# Tuning a nanobody against ATP synthase subunit F

The target is subunit F of an ATP synthase from Tissierellales, or possibly one domain of it. The nanobody's site is mostly helical, mixing charged and nonpolar side chains, with a loop and a strand alongside.

Target sequence: MISFAISRNRDVLRGLRLSGIDGVFCKDKNDLKTNFLETKEKKNIGLIILTEPDFNEIEEEVTKVKIKNSLPLIVTIPGINGLEDKNFILKYIKDSIGLKI

Starting nanobody: EVQLLESGGGEVQPGGSLRLSCAASGFTVSNYYMSWYRQAPGKQREWVSVITKRGRTGYAESVKGRFTISRDNAKNTLYLQMSSLRAEDTAVYYCARSRMDPEGFIVLSWGQGTLVTVKP

Co-folded model of the target and the binder:
Amino acid sequence: MISFAISRNRDVLRGLRLSGIDGVFCKDKNDLKTNFLETKEKKNIGLIILTEPDFNEIEEEVTKVKIKNSLPLIVTIPGINGLEDKNFILKYIKDSIGLKI
Amino acid sequence: EVQLLESGGGEVQPGGSLRLSCAASGFTVSNYYMSWYRQAPGKQREWVSVITKRGRTGYAESVKGRFTISRDNAKNTLYLQMSSLRAEDTAVYYCARSRMDPEGFIVLSWGQGTLVTVKP
Repeated sequence: MISFAISRNRDVLRGLRLSGIDGVFCKDKNDLKTNFLETKEKKNIGLIILTEPDFNEIEEEVTKVKIKNSLPLIVTIPGINGLEDKNFILKYIKDSIGLKI
Repeated sequence: EVQLLESGGGEVQPGGSLRLSCAASGFTVSNYYMSWYRQAPGKQREWVSVITKRGRTGYAESVKGRFTISRDNAKNTLYLQMSSLRAEDTAVYYCARSRMDPEGFIVLSWGQGTLVTVKP
């Protein structure tokens, strides 16, 4: 199981890649939607990471997936203003997906 | 105390229409994901529709184009307009208040349900 980022924000994707999280750049809303719908079907992906602005853009599609309460998990992280500390973002993701085990 | 009171259910002919209402108290509907679910006899409860905090809407494929979810924030009320009803829409319909967590979509409260019967 791997984590995968989908975003219109190159700086977010670059920061996550430096921390070992692969992703795909999306040029617009349609590209964001297409990549999300394709990625949600991939069996090796257990976690999809979206920024809050990207989530808001495709909220309908994301909500339909989360209602099923099944893999993949979908986590939203703060937008660009909240990504100045890469270690904070990774900790935020870990806390959000319930490393309370 | 949180309450969800559904109304508007009844008997209708195929092709007919009904409007369901869910009066909410103890919370503000626009602060939550508000949903309709339904449960037909002998089946599991299934998701029908959602309206998000931002007002975006989503529908199960079986009802898309026939059902419309809406809310009236001034009345603190959720609605489901049902059109082109079919026999398979016969079910008890439930209003639900939900929260979106990273781990999943969490139903916090359920209403008591309102019966919709589509008779041949």

The structures and binding effects described here, however plausible, are computed rather than measured. Residues are numbered sequentially along each chain, not by an antibody scheme. Each trial makes one mutation in the reference, the best design so far.

1. What does p.Asp101Thr do in the binder's third binding loop, CDR3? Asp101 hydrogen-bonds through its backbone to target Lys66. The variant is predicted to bind more weakly and is dropped. Its position on the target is uncertain, so contacts cannot explain the loss, though branched threonine may disturb the loop's shape.

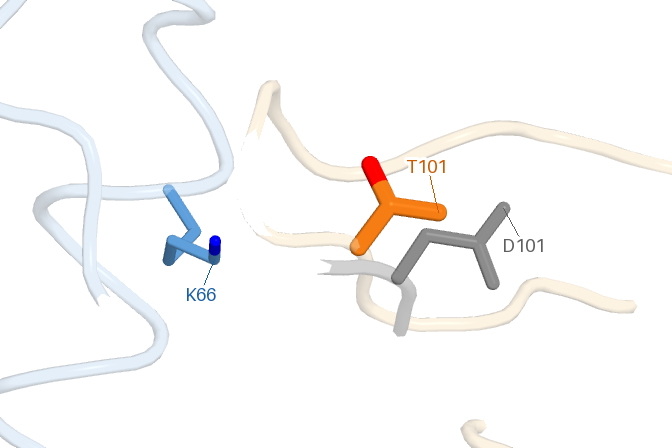
Close-up of p.Asp101Thr with target Lys66, showing the old side chain in gray, the new one in orange and the target residue in blue. In every panel, a dashed line is a polar contact in that particular model; the discussion ignores those that don't recur across predictions.

2. How does p.Tyr59Gly, which strips a ring from CDR2, fare? Binder Tyr59 only grazes target Lys64. The variant scores about level with the reference and is not kept. Glycine is just as marginal a contact, suggesting that the ring adds little. A salt bridge from binder Glu61 to target Lys64 disappears, but so does a close approach between the two chains' positively charged Lys64 residues.

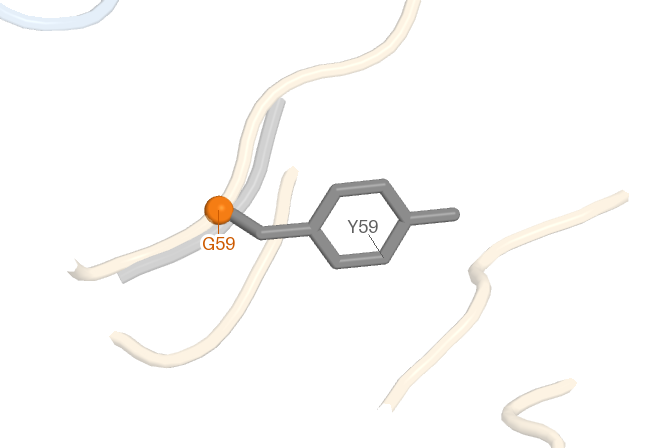
Close-up of p.Tyr59Gly, with no target residue near enough to draw.

3. What happens when p.Arg56Lys exchanges one positive CDR2 residue for another? Binder Arg56 hydrogen-bonds to the backbone of target Asn56 and rests against target Glu59. Predicted binding hardly changes, and arginine stays. Lysine merely brushes Glu59, while binder Trp47 and Glu61 lose their contacts with target Lys64, apparently at little cost.

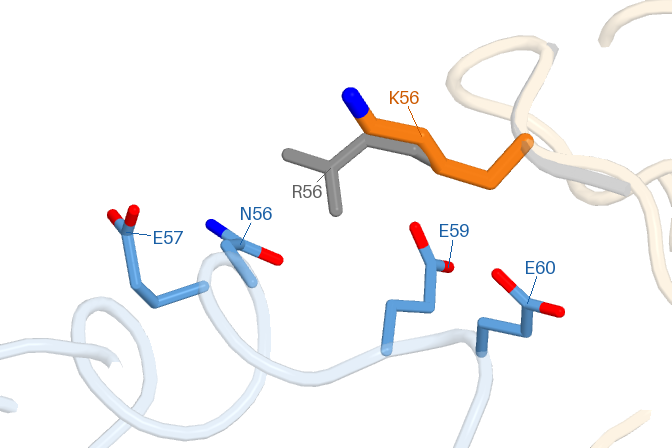
The p.Arg56Lys mutation beside target Asn56, Glu57, Glu59 and Glu60.

4. And what of p.Arg56Asn? This puts a short, neutral amide in place of the arginine that reaches target Asn56 and Glu59. The result is essentially a tie, leaving the reference unchanged. Asparagine hydrogen-bonds to Glu59, which may make up for the contacts it gives away.

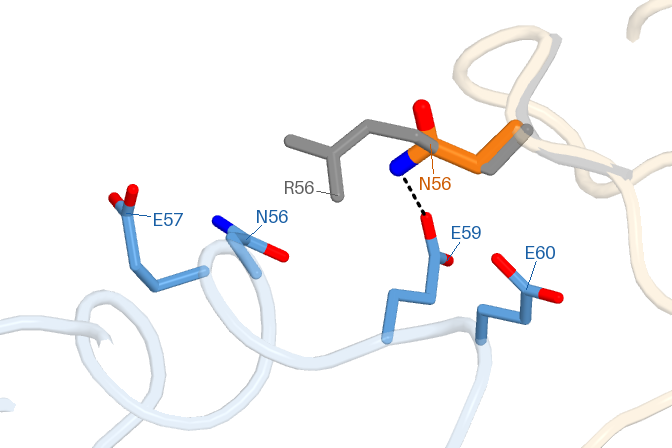
The p.Arg56Asn mutation beside target Asn56, Glu57, Glu59 and Glu60.

5. What comes of adding a hydroxyl to CDR3 with p.Phe105Tyr? Binder Phe105 lies against target Ile67, and its backbone hydrogen-bonds to target Asn69. The variant is predicted to bind more tightly and becomes the reference. Tyrosine gives up the Asn69 bond but contacts both Lys66 and Ile67. Elsewhere, binder Pro102 gains a backbone-to-backbone hydrogen bond with target Thr76, and binder Glu61 loses its salt bridge. Broader packing and a better-seated loop probably outweigh the losses.

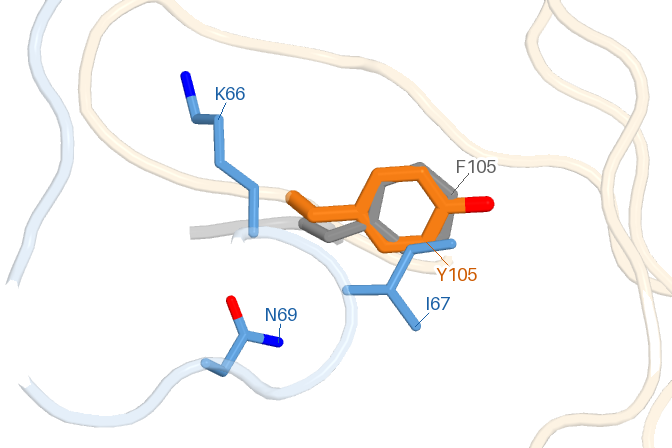
View of p.Phe105Tyr with target Lys66, Ile67 and Asn69.

6. How does CDR2 respond to p.Gly58Ala? Binder Gly58 has no consistent contact with the target. Alanine scores above the reference and is carried forward. Its methyl group meets target Lys64, probably filling a small gap beside the lysine's hydrocarbon stem. It may also steady the backbone, since alanine is less flexible than glycine.

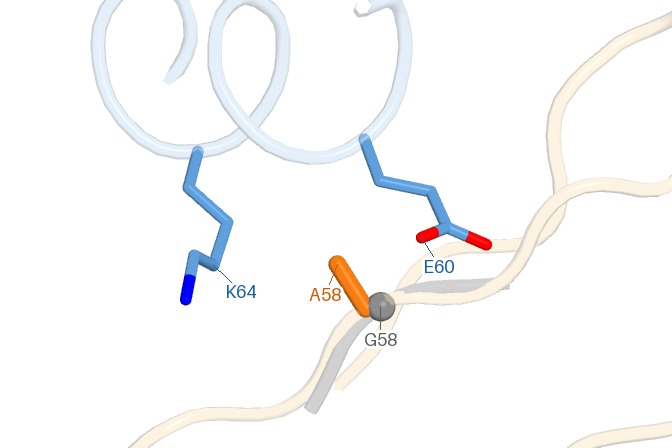
View of p.Gly58Ala with target Glu60 and Lys64.

7. What follows when p.Gly104Glu puts another acid in CDR3? Binder Gly104 lightly touches target Lys66 and Asn69. Predicted binding is tighter, so Glu104 joins the reference. The glutamate itself only skims Lys66, while in CDR2 binder Arg56 gains a salt bridge to target Glu60. The local contacts do not explain the gain, although longer-range attraction to the lysine could contribute.

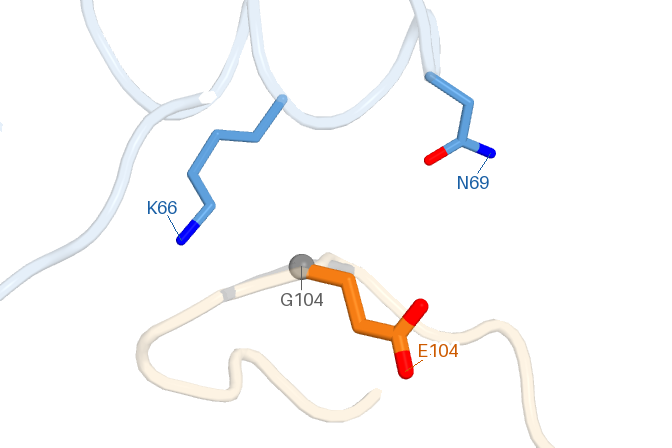
Close-up of p.Gly104Glu with target Lys66 and Asn69.

8. What is the effect of p.Met100Leu, a swap between hydrophobic residues? Met100, in the binder's CDR3, nestles against target Phe55, Thr63 and Lys66. The variant scores far below the reference and is discarded. Leucine retains only the Lys66 contact, and binder Pro102 loses its bond to target Thr76, though Tyr105 picks up a backbone bond to target Asn69. Methionine's long, flexible chain seems to reach a surface that branched leucine cannot.

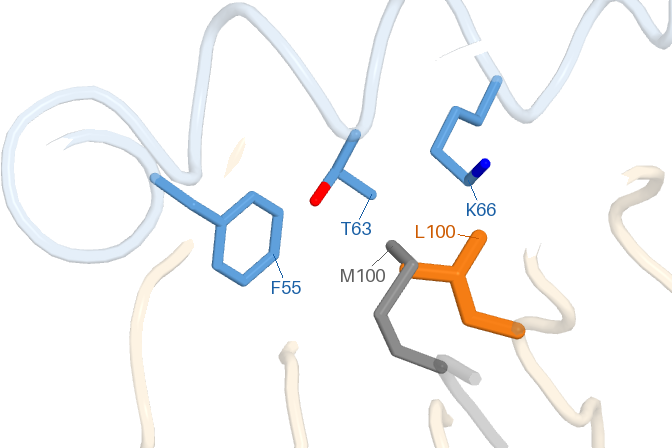
The p.Met100Leu mutation with target Phe55, Thr63 and Lys66.

9. Does trading charge for a nonpolar side chain with p.Glu103Ile matter? In the reference, this CDR3 glutamate leans on target Ser96. Predicted binding stays much the same, and Glu103 remains. Isoleucine keeps that contact and adds one with target Val75, a reminder that extra hydrophobic contact need not improve a design.

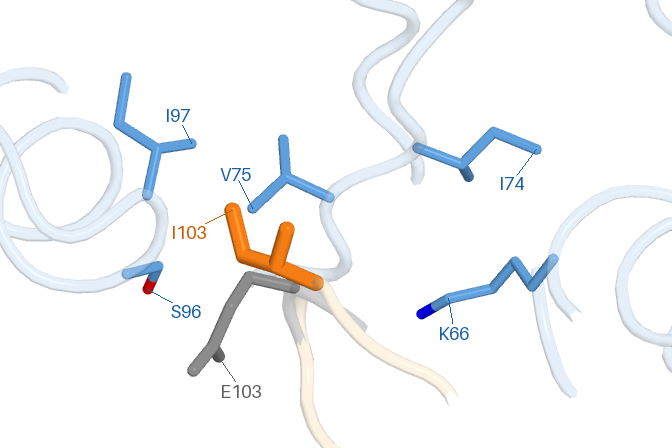
View of p.Glu103Ile with target Lys66, Ile74, Val75, Ser96 and Ile97.

10. How does p.Thr52Asn play out in CDR2? Binder Thr52 both hydrogen-bonds to target Glu59 and packs against it. The variant is predicted to bind more weakly, so threonine stays. Asparagine keeps the hydrogen bond without the packing, and binder Tyr33, Arg54 and Arg56 lose packing too. New salt bridges from binder Arg56, Glu61 and Lys64 do not compensate, suggesting that threonine's compact fit matters more.

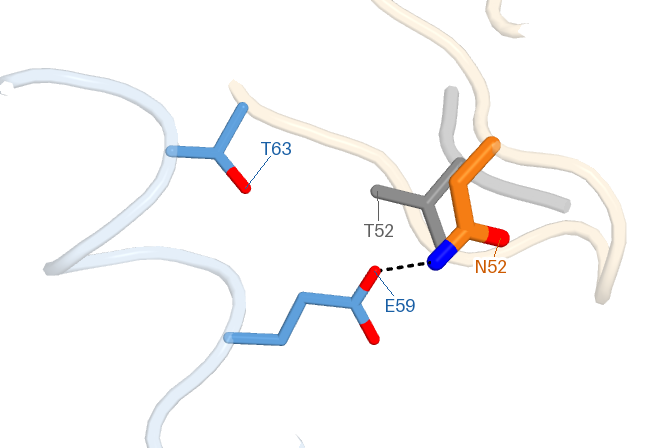
Close-up of p.Thr52Asn with target Glu59 and Thr63.

11. What does a positive charge from p.Tyr59Arg bring? Binder Tyr59 still makes only glancing contact with target Lys64. The variant scores on a par with the reference and is set aside. Arginine is equally peripheral, and the two Lys64 side chains are no longer close. Together with the glycine result, this points to a tolerant position.

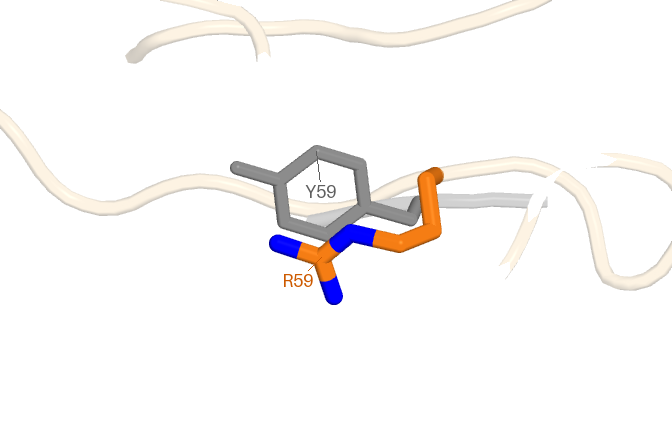
Close-up of p.Tyr59Arg, with no target residue within drawing range.

12. What about p.Thr52Arg, which places a positive charge near an acid? The binder threonine it replaces sits against target Glu59 and hydrogen-bonds to it. This variant is predicted to bind far more weakly and is dropped. No reliable arrangement of the complex emerges, so the cause is uncertain, but arginine may be too large for the space despite its complementary charge.

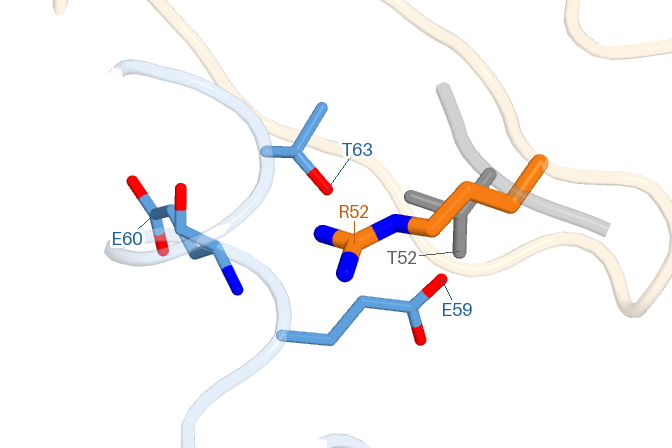
The p.Thr52Arg mutation with target Glu59, Glu60 and Thr63.

13. Where does p.Tyr105Glu leave the design? Binder Tyr105 lies across target Lys66 and Ile67. Glutamate scores far below the reference, which keeps its tyrosine. The variant cannot be placed with confidence, so its contacts are unknown. Since both phenylalanine and tyrosine pack against Ile67, a reasonable inference is that this nonpolar patch suits a ring much better than a carboxylate.

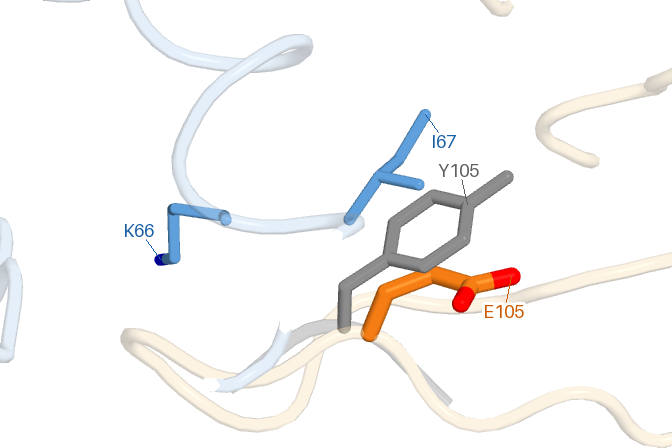
The p.Tyr105Glu variant laid onto the reference's pose, with target Lys66 and Ile67.

14. How does p.Arg56Lys behave in the updated reference? Binder Arg56 still bonds to the backbone of target Asn56, and now packs against target Glu60 and forms a salt bridge with it. Again predicted binding is about unchanged, and arginine is retained. Lysine preserves only the Glu60 packing, so the polar contacts appear dispensable. This also casts doubt on that salt bridge as the source of the gain in trial 7.

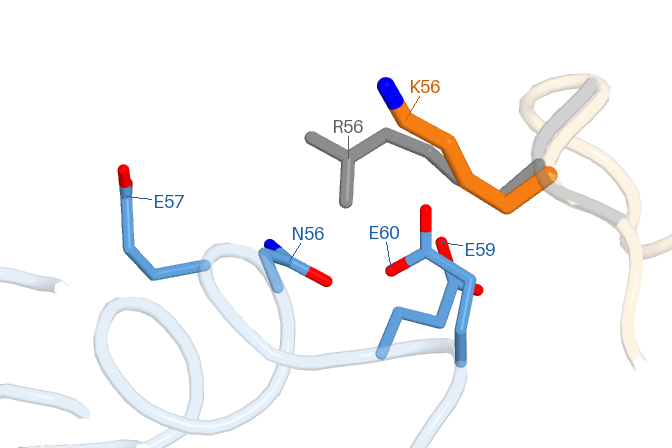
View of p.Arg56Lys with target Asn56, Glu57, Glu59 and Glu60.

15. What happens when p.Arg54Tyr brings a ring into CDR2? Binder Arg54 rests on target Asn56. Predicted binding is much weaker, and the mutation is rejected. Tyrosine contacts target Glu59 instead, while binder Arg56 leaves Glu60 to pair with Glu59 and binder Glu61 regains its salt bridge. Losing a positive charge beside this acidic stretch may be responsible, as may the rearrangement around the ring.

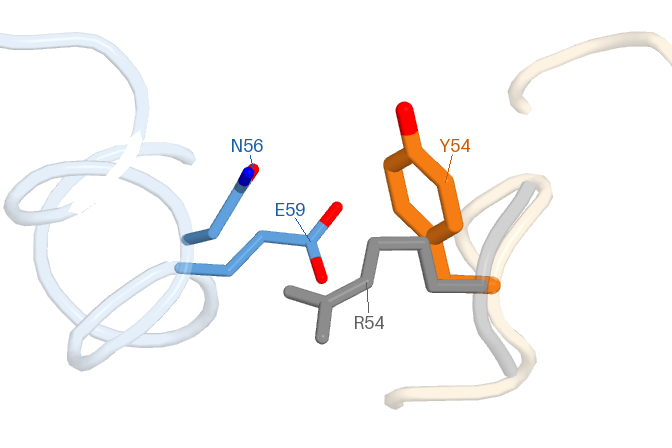
Close-up of p.Arg54Tyr with target Asn56 and Glu59.

16. What does p.Thr52Glu do? It replaces the binder threonine whose packing and hydrogen bond both involve target Glu59. The variant scores far below the reference and is not kept. There is no dependable pose to inspect. Repulsion from Glu59 is plausible, but neutral asparagine and positive arginine also lose ground here, so size and shape are the likelier common thread.

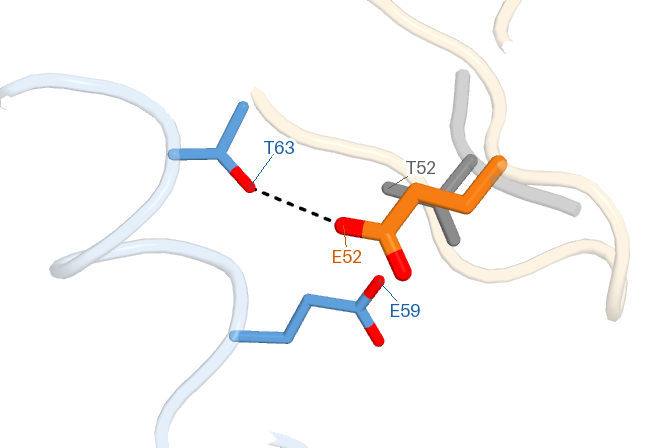
The p.Thr52Glu mutation with target Glu59 and Thr63.

The best design of the series combines p.Gly58Ala, p.Gly104Glu and p.Phe105Tyr. It scores far above the start, and its interface is predicted with moderate confidence.

Final nanobody: EVQLLESGGGEVQPGGSLRLSCAASGFTVSNYYMSWYRQAPGKQREWVSVITKRGRTAYAESVKGRFTISRDNAKNTLYLQMSSLRAEDTAVYYCARSRMDPEEYIVLSWGQGTLVTVKP

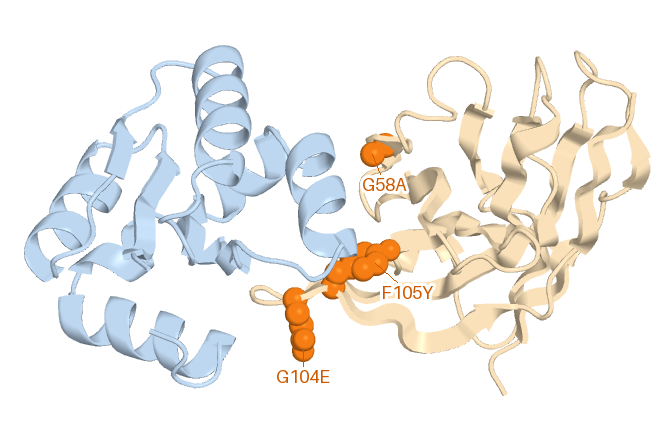
The whole final complex, with the target in pale blue, the binder in pale orange and the side chains that differ from the start as orange spheres.

Against the target's acidic stretch around Glu59, the predictions favor a compact threonine at binder position 52 that both packs and hydrogen-bonds, with arginine at 54 beside target Asn56. Further along the helix, they prefer alanine to glycine at 58, against target Lys64. Binder Tyr33, Trp47 and Val50 also contact this helix, but their importance is untested.

In CDR3, the predictions favor methionine at 100 to reach target Phe55 and Thr63, aspartate at 101, glutamate at 104, and tyrosine at 105 over target Lys66 and Ile67. The backbones of binder Asp101 and Pro102 supply the loop's modelled hydrogen bonds. Binder positions 56, 59 and 103 tolerate the replacements tried. The changes to avoid are larger residues at 52, tyrosine at 54, leucine at 100, threonine at 101 and glutamate at 105. Overall, the predictions reward a close fit more consistently than extra salt bridges.